# A nanobody against ribosomal RNA methyltransferase E, side chain by side chain

We begin with a nanobody that sat across helices and neighbouring loops of its target, bacterial ribosomal RNA large subunit methyltransferase E. Every structure and every verdict on binding here was computed rather than measured.

The target: MHQDNWSLKAKKMGYRSRAVFKLEEILLKLHKNQINKVLDLGSAPGGWSQFIINKYPHSKIIAVDILHMEPIDGVQFIKKNIEDIDSIQLINSQKGKFDLVISDIAPNLTGISAVDNENIYELNKITINLANIYLSEVNSAVVIKTFQNNNFKSLKKEMELFFKIVQTYKPAASKNKSAETYLYGAR

The starting design: ELQLVESGGGLVQAGGSLTVSCAASGFTFSRYVMGWSRQAPGKERELVAAINRGGKPGYADTVKGRFTISRDNAKNTLYLQMNSLKPEDTAMYYCAATEPRYFSDNRDEAAYWGQGTQVTVSG

Co-folded model of the target and the binder:
Amino acid sequence: MHQDNWSLKAKKMGYRSRAVFKLEEILLKLHKNQINKVLDLGSAPGGWSQFIINKYPHSKIIAVDILHMEPIDGVQFIKKNIEDIDSIQLINSQKGKFDLVISDIAPNLTGISAVDNENIYELNKITINLANIYLSEVNSAVVIKTFQNNNFKSLKKEMELFFKIVQTYKPAASKNKSAETYLYGAR
Amino acid sequence: ELQLVESGGGLVQAGGSLTVSCAASGFTFSRYVMGWSRQAPGKERELVAAINRGGKPGYADTVKGRFTISRDNAKNTLYLQMNSLKPEDTAMYYCAATEPRYFSDNRDEAAYWGQGTQVTVSG
């Protein structure tokens, strides 16, 4: 287990990972007063879903991951690859109904930057497209993990095709040396 | 069940060329990042090439310019064309498949491996 100060704080508060504080910071920048229906893409181990249900206990959360996730009261978890989400009747029947899509996933890294940067870009395009399909046309938002790399500008432009507001955020809870960053889009 | 079967290894003279291939089954090949690793006797396994789902290749510095990785998603087959072979390229060559997923922190890469095919460069 990695034991930086953020991981220790998460453990003391009963959260499954330090990633919860990244989402907390990002949501403070969003001016949404209501979070009612959330799709959590790549949800395991569940820290972001835990945070949302604790802060917005009447929200409806559907969480999807290929990995097992321990149950969370108030969260519907489906073990599936996010690329197959259209085959899940519970989700497919709710296109345009979500007010928040969150995704804290990135692909496994090979260690070869040319390949890794493209893999990140491909995954992020999939998550942006899913957010466009499942988010409501108004008063909705998406938060995705990405990385500062040679494709970042192109990714931001693709997000701007679907969202009026697109902003970059590097949470204080992210490791300082990491190229990890977050894009959020609103409409 | 996921299976990766390498073939095409053999003995080749220094300066020569060889193509190894990897037949894949039991998973949706087009969804995986594929790669070739090698292990010489007494050495650690090292990644020499990888190729993403869309065909973007990348190489370790030790093989860049000499090796070409490619994939045929219709045939579920991965290739490594090795040119200008050197005695230090002698190794067991392994096909690797990695499902694209990631957690919030850095993690060891989870990869599936084949049994390998031996490449021996004499000379």
């Amino acid at each position: 287990m990695h034991q930086d100060n953020w991981s220790l704080k998460a453990k003391k508060m009963g959260y499954r990972s330090r990633a919860v504080f990244k989402l907390e910071e990002i949501l403070l920048k969003l001016h949404k007063n209501q979070i009612n229906k959330v799709l959590d893409l790549g949800s395991a181990p569940g820290g972001w879903s835990q945070f949302i249900i604790n802060k917005y206990p009447h929200s409806k959360i559907i969480a999807v991951d290929i990995l097992h996730m321990e149950p969370i009261d108030g969260v519907q978890f489906i073990k599936k690859n996010i690329e197959d989400i259209d085959s899940i009747q519970l989700i497919n029947s709710q296109k345009g109904k979500f007010d928040l899509v969150i995704s804290d996933i990135a692909p496994n890294l090979t260690g070869i930057s040319a390949v890794d940067n493209e893999n990140i870009y491909e995954l992020n395009k999939i998550t942006i497209n899913l957010a466009n399909i499942y988010l409501s046309e108004v008063n909705s938002a998406v938060v995705i993990k990405t990385f500062q790399n040679n494709n970042f500008k192109s990714l931001k432009k693709e997000m701007e095709l679907f969202f009026k507001i697109v902003q970059t955020y590097k949470p204080a809870a992210s490791k300082n040396k990491s190229a990890e960053t977050y894009l959020y889009g609103a409409r | 069940e996921l299976q990766l079967v390498e073939s095409g290894g053999g003995l080749v003279q220094a300066g020569g060329s060889l193509t190894v291939s990897c037949a894949a089954s039991g998973f949706t090949f087009s969804r995986y990042v594929m790669g070739w690793s090698r292990q010489a006797p007494g050495k650690e396994r090292e990644l020499v090439a990888a190729i993403n789902r869309g065909g973007k290749p990348g190489y370790a510095d030790t093989v860049k310019g000499r090796f070409t990785i490619s994939r045929d998603n219709a045939k579920n087959t991965l290739y490594l064309q090795m040119n200008s072979l050197k005695p230090e390229d002698t190794a067991m060559y392994y096909c690797a498949a990695t499902e694209p997923r990631y957690f919030s922190d850095n993690r060891d890469e989870a990869a599936y491996w084949g049994q390998g095919t031996q490449v021996t460069v004499s000379g």

Residues are numbered sequentially along each chain, without an antibody numbering scheme. In the binder's first recognition loop, CDR1, Arg31 formed a salt bridge with target Asp84. In CDR2, Arg53 paired with target Glu83, while Ala50, Asn52 and Lys56 met the target helix carrying Val115, Glu118, Asn119 and Glu122. Framework Leu47 rested on the target's loop residues Thr110 and Ile112. CDR3 spread over target Ala44, Ile66, Leu67 and Asn108, reaching out to Lys145 and Arg18.

Each variant was made from the best design so far, the incumbent, and judged against it.

## CDR2 at the helix, CDR3 at the loops

The first mutation, Asn52Thr, made the nanobody more likely to bind, by the model, and was carried forward. The asparagine had hydrogen-bonded to target Asn119 and Glu122, whereas threonine packed against Val115 and Glu118. Binder Val33 also gained contact with target Asn119, and binder Arg101 with target Leu67. Exposed hydrogen bonds must compete with water, so compact packing may have been the better bargain.

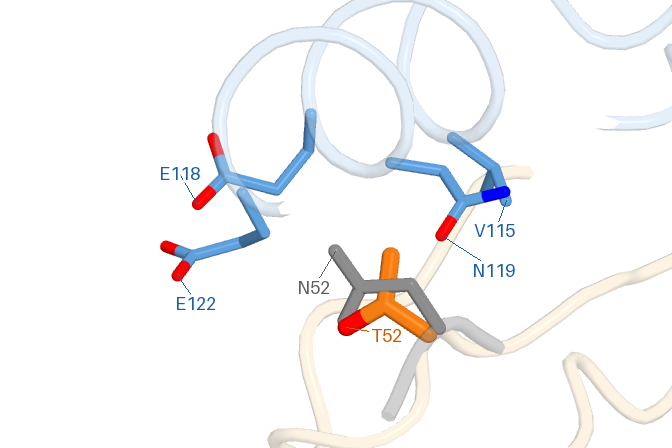
Asn52Thr, with the old side chain gray, the new one orange, and target Val115, Glu118, Asn119 and Glu122 blue. Each close-up shows one of several predicted models, with close polar atoms joined by dashes; the text counts only contacts that most of the models share.

Gly58Trp+Arg107Phe came out far less likely to bind in the prediction and was dropped. Gly58 had only grazed target Ile112 and Val115, and Arg107 had brushed target Leu67. The variant could not be placed reliably on the target, so there were no new contacts to interpret, and neither mutation could be singled out.

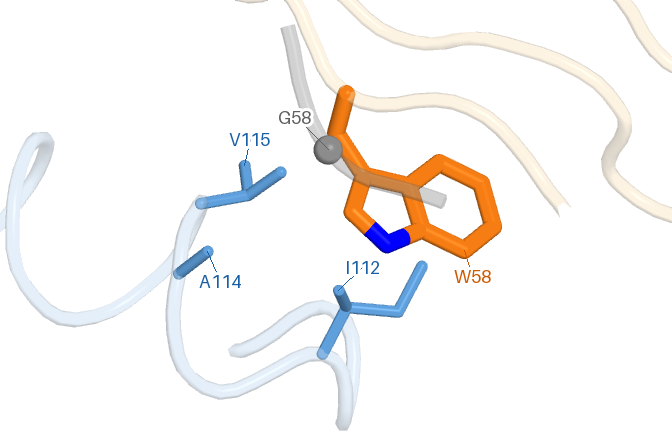
Gly58Trp beside target Ile112, Ala114 and Val115.

With Pro100Phe+Phe103Ala, the model judged binding more likely, and both mutations joined the incumbent. Pro100 had scarcely reached target Ile66, but Phe100 lay against target Pro107 and Asn119. Phe103 had by now only skimmed the target around Ala44 and Ala106, and alanine held no lasting contact. Binder Arg53 also added a salt bridge to target Glu122. In effect, an aromatic ring moved to where it could pack between loop and helix, a plausible benefit, although the two mutations were never separated.

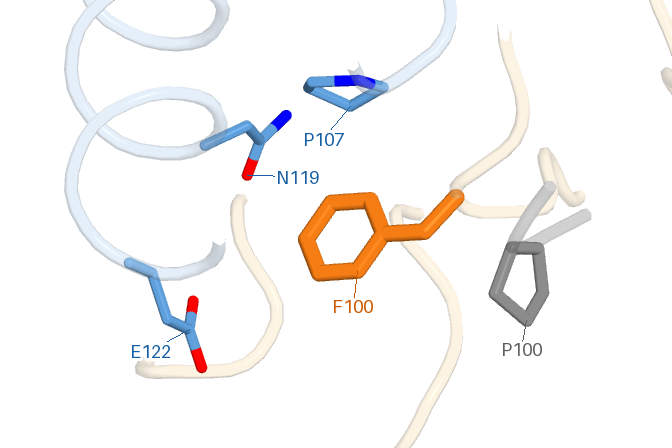
Pro100Phe with target Pro107, Asn119 and Glu122.

## The acidic patch and its surroundings

Arg31Ser+Thr52Asn left the modelled chance of binding about the same, so the incumbent stayed. Serine gave up the salt bridge to target Asp84, and asparagine traded packing on target Val115 and Glu118 for a hydrogen bond to Asn119. Elsewhere, binder Lys56 lost its salt bridge to target Glu118, while binder Ser104 and Glu109 picked up target Lys145 and Asn108, respectively. Gains may have offset losses. In this setting, at least, neither Arg31 nor Thr52 was indispensable.

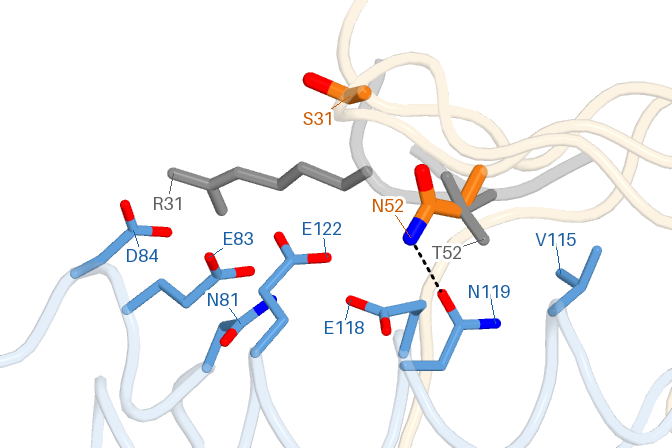
Arg31Ser+Thr52Asn, with target residues including Asp84, Val115, Glu118 and Asn119.

Next came Arg53Asn+Asp105Gln, which the model found far less likely to bind. Position 53 lost its salt bridges to target Glu83 and Glu122. Position 105 went from brushing target Arg18 to brushing target Ala19, Asp104 and Lys145. The whole binder shifted, its Glu99 hydrogen-bonding to target Asn81 and its Arg101 taking over target Glu83. The lost Arg53 bridges were a natural suspect, but this pair alone could not establish that.

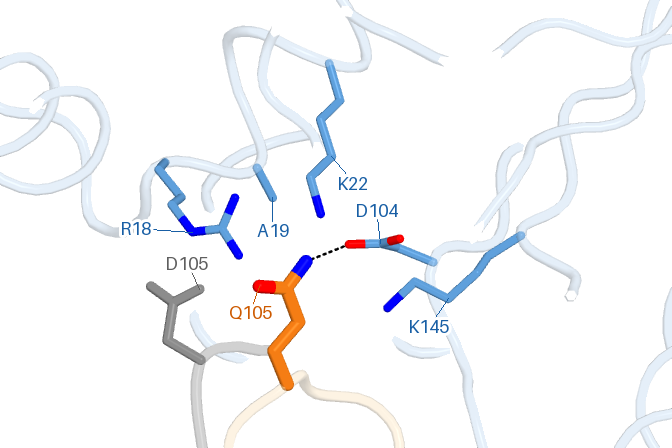
Asp105Gln near target Arg18, Ala19, Asp104 and Lys145, with the old binder laid onto the new pose.

Val33Trp made little difference to the predicted likelihood of binding and was not kept. Valine had lightly touched target Thr110, Val115 and Asn119. Tryptophan packed against that same threonine, and binder Arg101 settled on target Ile66. There was apparently room for a large ring, with little reward for filling it.

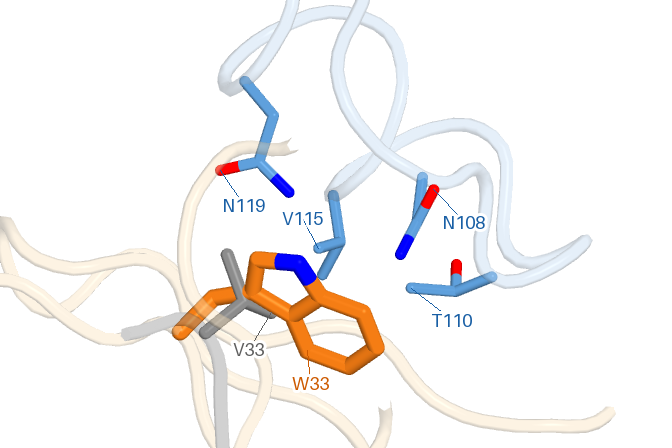
Val33Trp among target Asn108, Thr110, Val115 and Asn119.

On its own, Arg53Asn left the nanobody far less likely to bind, according to the model. Arginine had bridged target Glu83, in a loop, and Glu122, in the helix, while asparagine kept no stable contact. A short, neutral amide has neither the reach nor the charge to join those carboxylates. This loss would have been enough to account for the earlier pair's result.

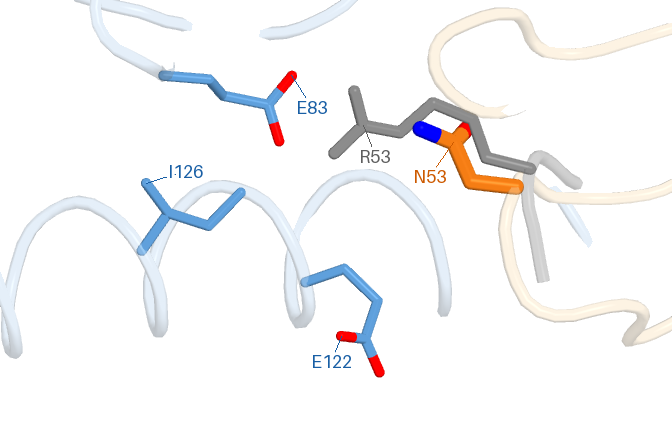
Arg53Asn facing target Glu83, Glu122 and Ile126.

The Arg31Lys variant was computed to be about as likely to bind as the incumbent, which kept its arginine. Lysine preserved the salt bridge to target Asp84, suggesting that either long, positive side chain could serve there.

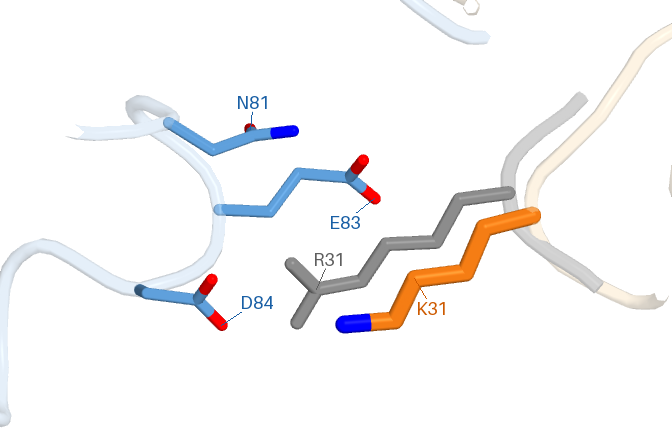
Arg31Lys beside target Asn81, Glu83 and Asp84.

Lys56Thr made binding more likely in the model and became part of the incumbent. Lysine had both packed against target Glu118 and formed a salt bridge with it, and threonine retained only the packing. The contacts alone did not explain the gain. Perhaps an exposed charge pair was worth less than the cost of holding a flexible lysine still.

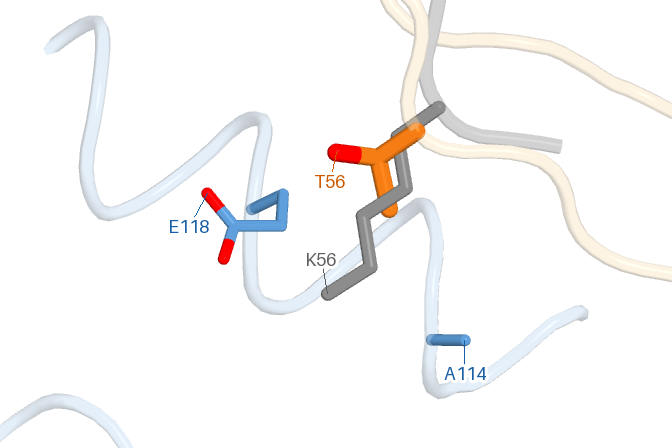
Lys56Thr next to target Ala114 and Glu118.

After Arg31Tyr, binding was predicted to be far less likely. Tyrosine lay against target Glu83 and Asp84 and hydrogen-bonded to the latter, replacing the salt bridge. Binder Arg53 also lost its bridge to target Glu122. Remember that neutral serine had been tolerated here in a double mutant, so lost charge was probably not the whole story. A bulky ring may have disturbed the acidic patch.

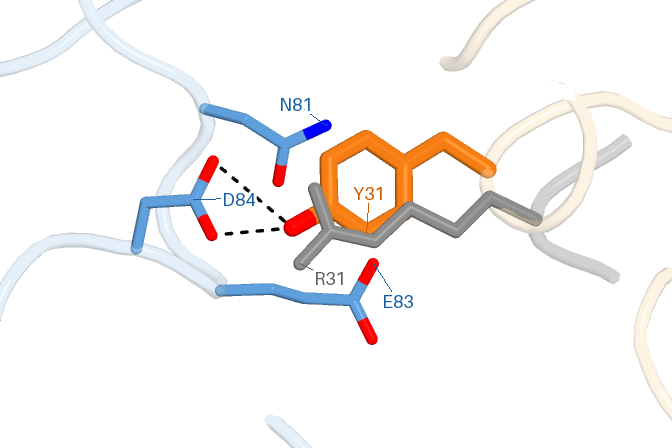
Arg31Tyr with target Asn81, Glu83 and Asp84.

## The loop from Ala106 to Ile112 and the adjoining helix

The model rated Gly58Ala+Tyr102Trp far less likely to bind. In the incumbent, Gly58 had made glancing contact with target Ile112 and Val115, and Tyr102 with target Ala106 and Pro107. No trustworthy arrangement of the new complex emerged. Both mutations added bulk, and either could have been responsible, though replacing Gly58 had again coincided with an uncertain pose.

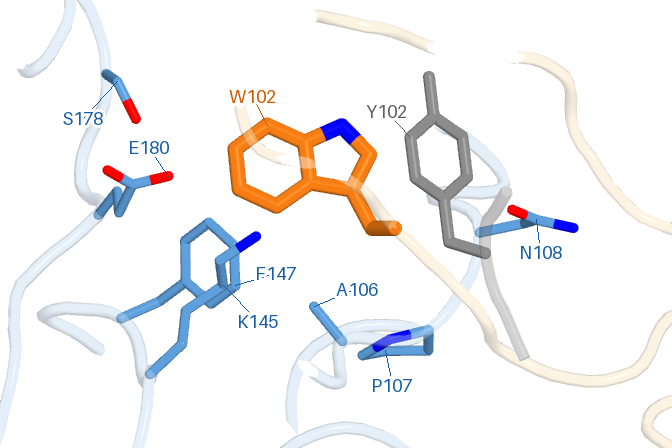
Tyr102Trp amid target residues including Ala106, Pro107, Lys145 and Phe147.

Binder Ala110Phe was neither clearly more nor less likely to bind, by the model, and was set aside. Alanine had made no persistent contact, whereas phenylalanine reached the target's Thr110. Meanwhile, binder Arg53 lost its salt bridge to target Glu122. The effects may have cancelled, and the result cautioned against blaming that bridge alone for the Arg31Tyr outcome.

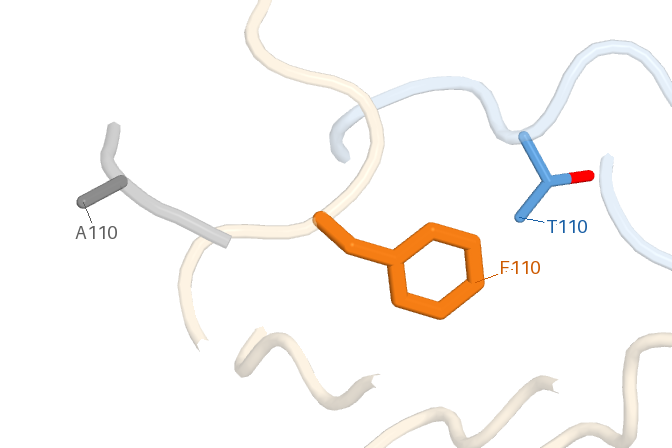
Ala110Phe and target Thr110, with the old binder superimposed on the new pose.

Tyr59Pro left the computed prospects of binding essentially level, and tyrosine stayed. Both residues merely skirted target Ile112. Since proline removes the aromatic ring and constrains the backbone, the interface seemed to ask little of this position.

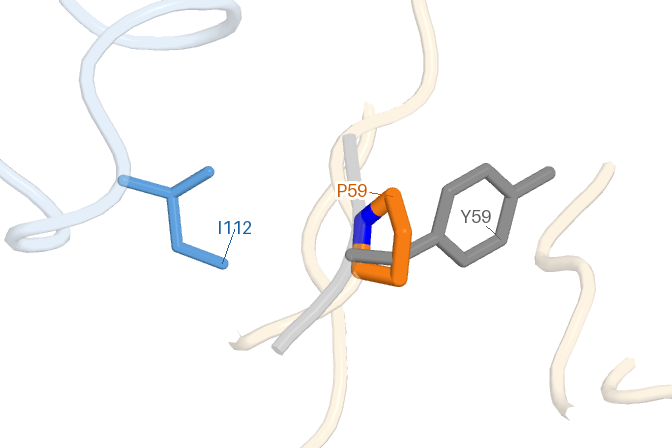
Tyr59Pro near target Ile112.

Thr52Arg gave a variant far less likely to bind in the model's estimate. Arginine kept threonine's packing on target Val115 and Glu118, added packing and a hydrogen bond at Asn119, and formed a salt bridge with Glu122. Binder Thr98 gained target Asn108, while binder Thr56 lost target Glu118. Richer contacts, then, were no guarantee. The long side chain may have displaced Thr56 or crowded the neighbouring positive charge of Arg53.

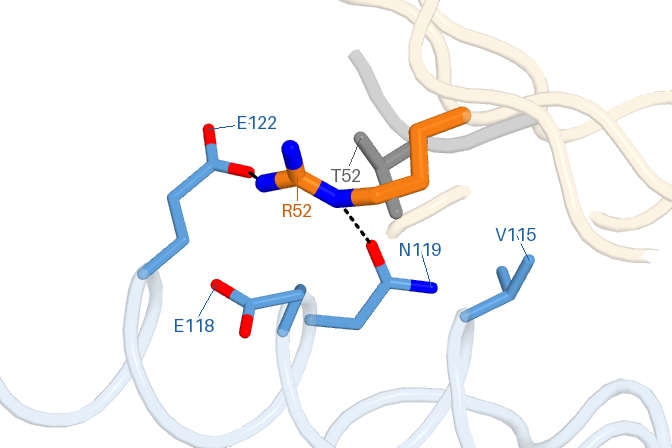
Thr52Arg against target Val115, Glu118, Asn119 and Glu122.

For Gly58Leu+Tyr59Leu, the predicted likelihood of binding fell sharply. Both original residues had lightly touched target Ile112, with glycine also near target Val115, and the variant found no dependable placement. Every variant replacing Gly58 had now behaved this way. Glycine may have allowed a close approach, or a backbone shape, that other residues could not.

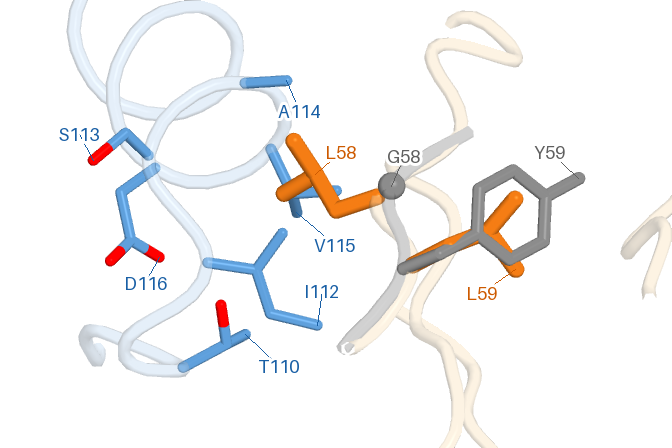
Gly58Leu+Tyr59Leu laid onto the earlier design's pose, beside target residues including Thr110, Ile112 and Val115.

Tyr59Leu alone was about as likely to bind as the incumbent, by the model, and was not adopted. Leucine, like tyrosine, hardly met target Ile112. Elsewhere, binder Thr98 packed against target Asn108, and binder Asp105 paired with target Lys22. This tolerance pointed to Gly58Leu as the damaging half of the preceding pair.

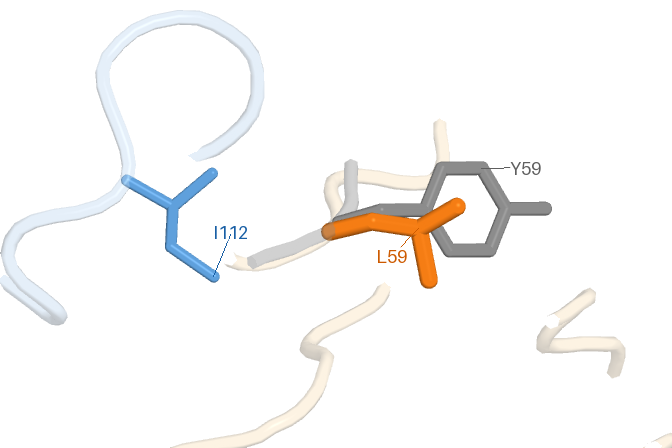
Tyr59Leu alongside target Ile112.

With Arg101Ala, the modelled likelihood of binding hardly moved, and the incumbent stood. Arginine had rested on target Ile66, while alanine only grazed target Ala106, Pro107 and Leu123. Binder Thr98 gained packing on target Asn108, and binder Asp105 a salt bridge with target Arg18. Either the arginine contributed little, or the rest of CDR3 compensated.

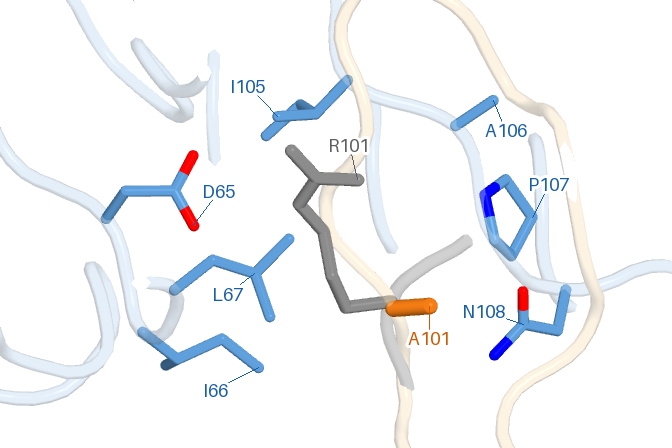
Arg101Ala with target residues including Ile66, Ala106 and Pro107.

## The interface as a whole

The best design carried Asn52Thr+Lys56Thr+Pro100Phe+Phe103Ala. By the model it was far more likely to bind than the start, although confidence in its predicted interface was moderate.

Its sequence: ELQLVESGGGLVQAGGSLTVSCAASGFTFSRYVMGWSRQAPGKERELVAAITRGGTPGYADTVKGRFTISRDNAKNTLYLQMNSLKPEDTAMYYCAATEFRYASDNRDEAAYWGQGTQVTVSG

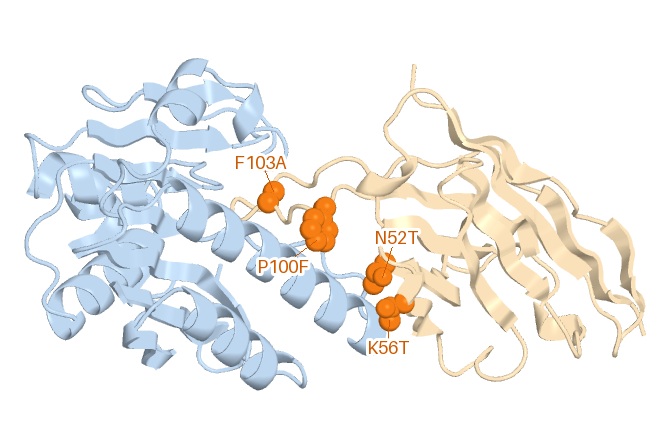
The final complex, with the target pale blue, the binder pale orange, and side chains that differ from the start as orange spheres.

So what did this target want from a binder? The predictions favored a long, positive arginine at binder position 53, within reach of target Glu83 and Glu122. Arginine or lysine at 31 suited target Asp84, though that bridge appeared less essential. Against the helix, they favored compact threonines at binder positions 52 and 56. They also favored Phe100, introduced together with Ala103, whose ring finally lay against target Pro107, Asn119, Glu122 and Leu123. Binder Leu47 and Ala50, never varied, supplied nonpolar packing around target Thr110, Ile112 and Val115.

The predictions argued against asparagine at binder position 53, tyrosine at 31, arginine at 52 and, on evidence from paired mutations, replacing Gly58. The substitutions tried at 33, 59, 101 and 110 mattered little. Overall, the model favored positive charge at the acidic patch, an aromatic ring between loop and helix, and small side chains where CDR2 lay close to the helix.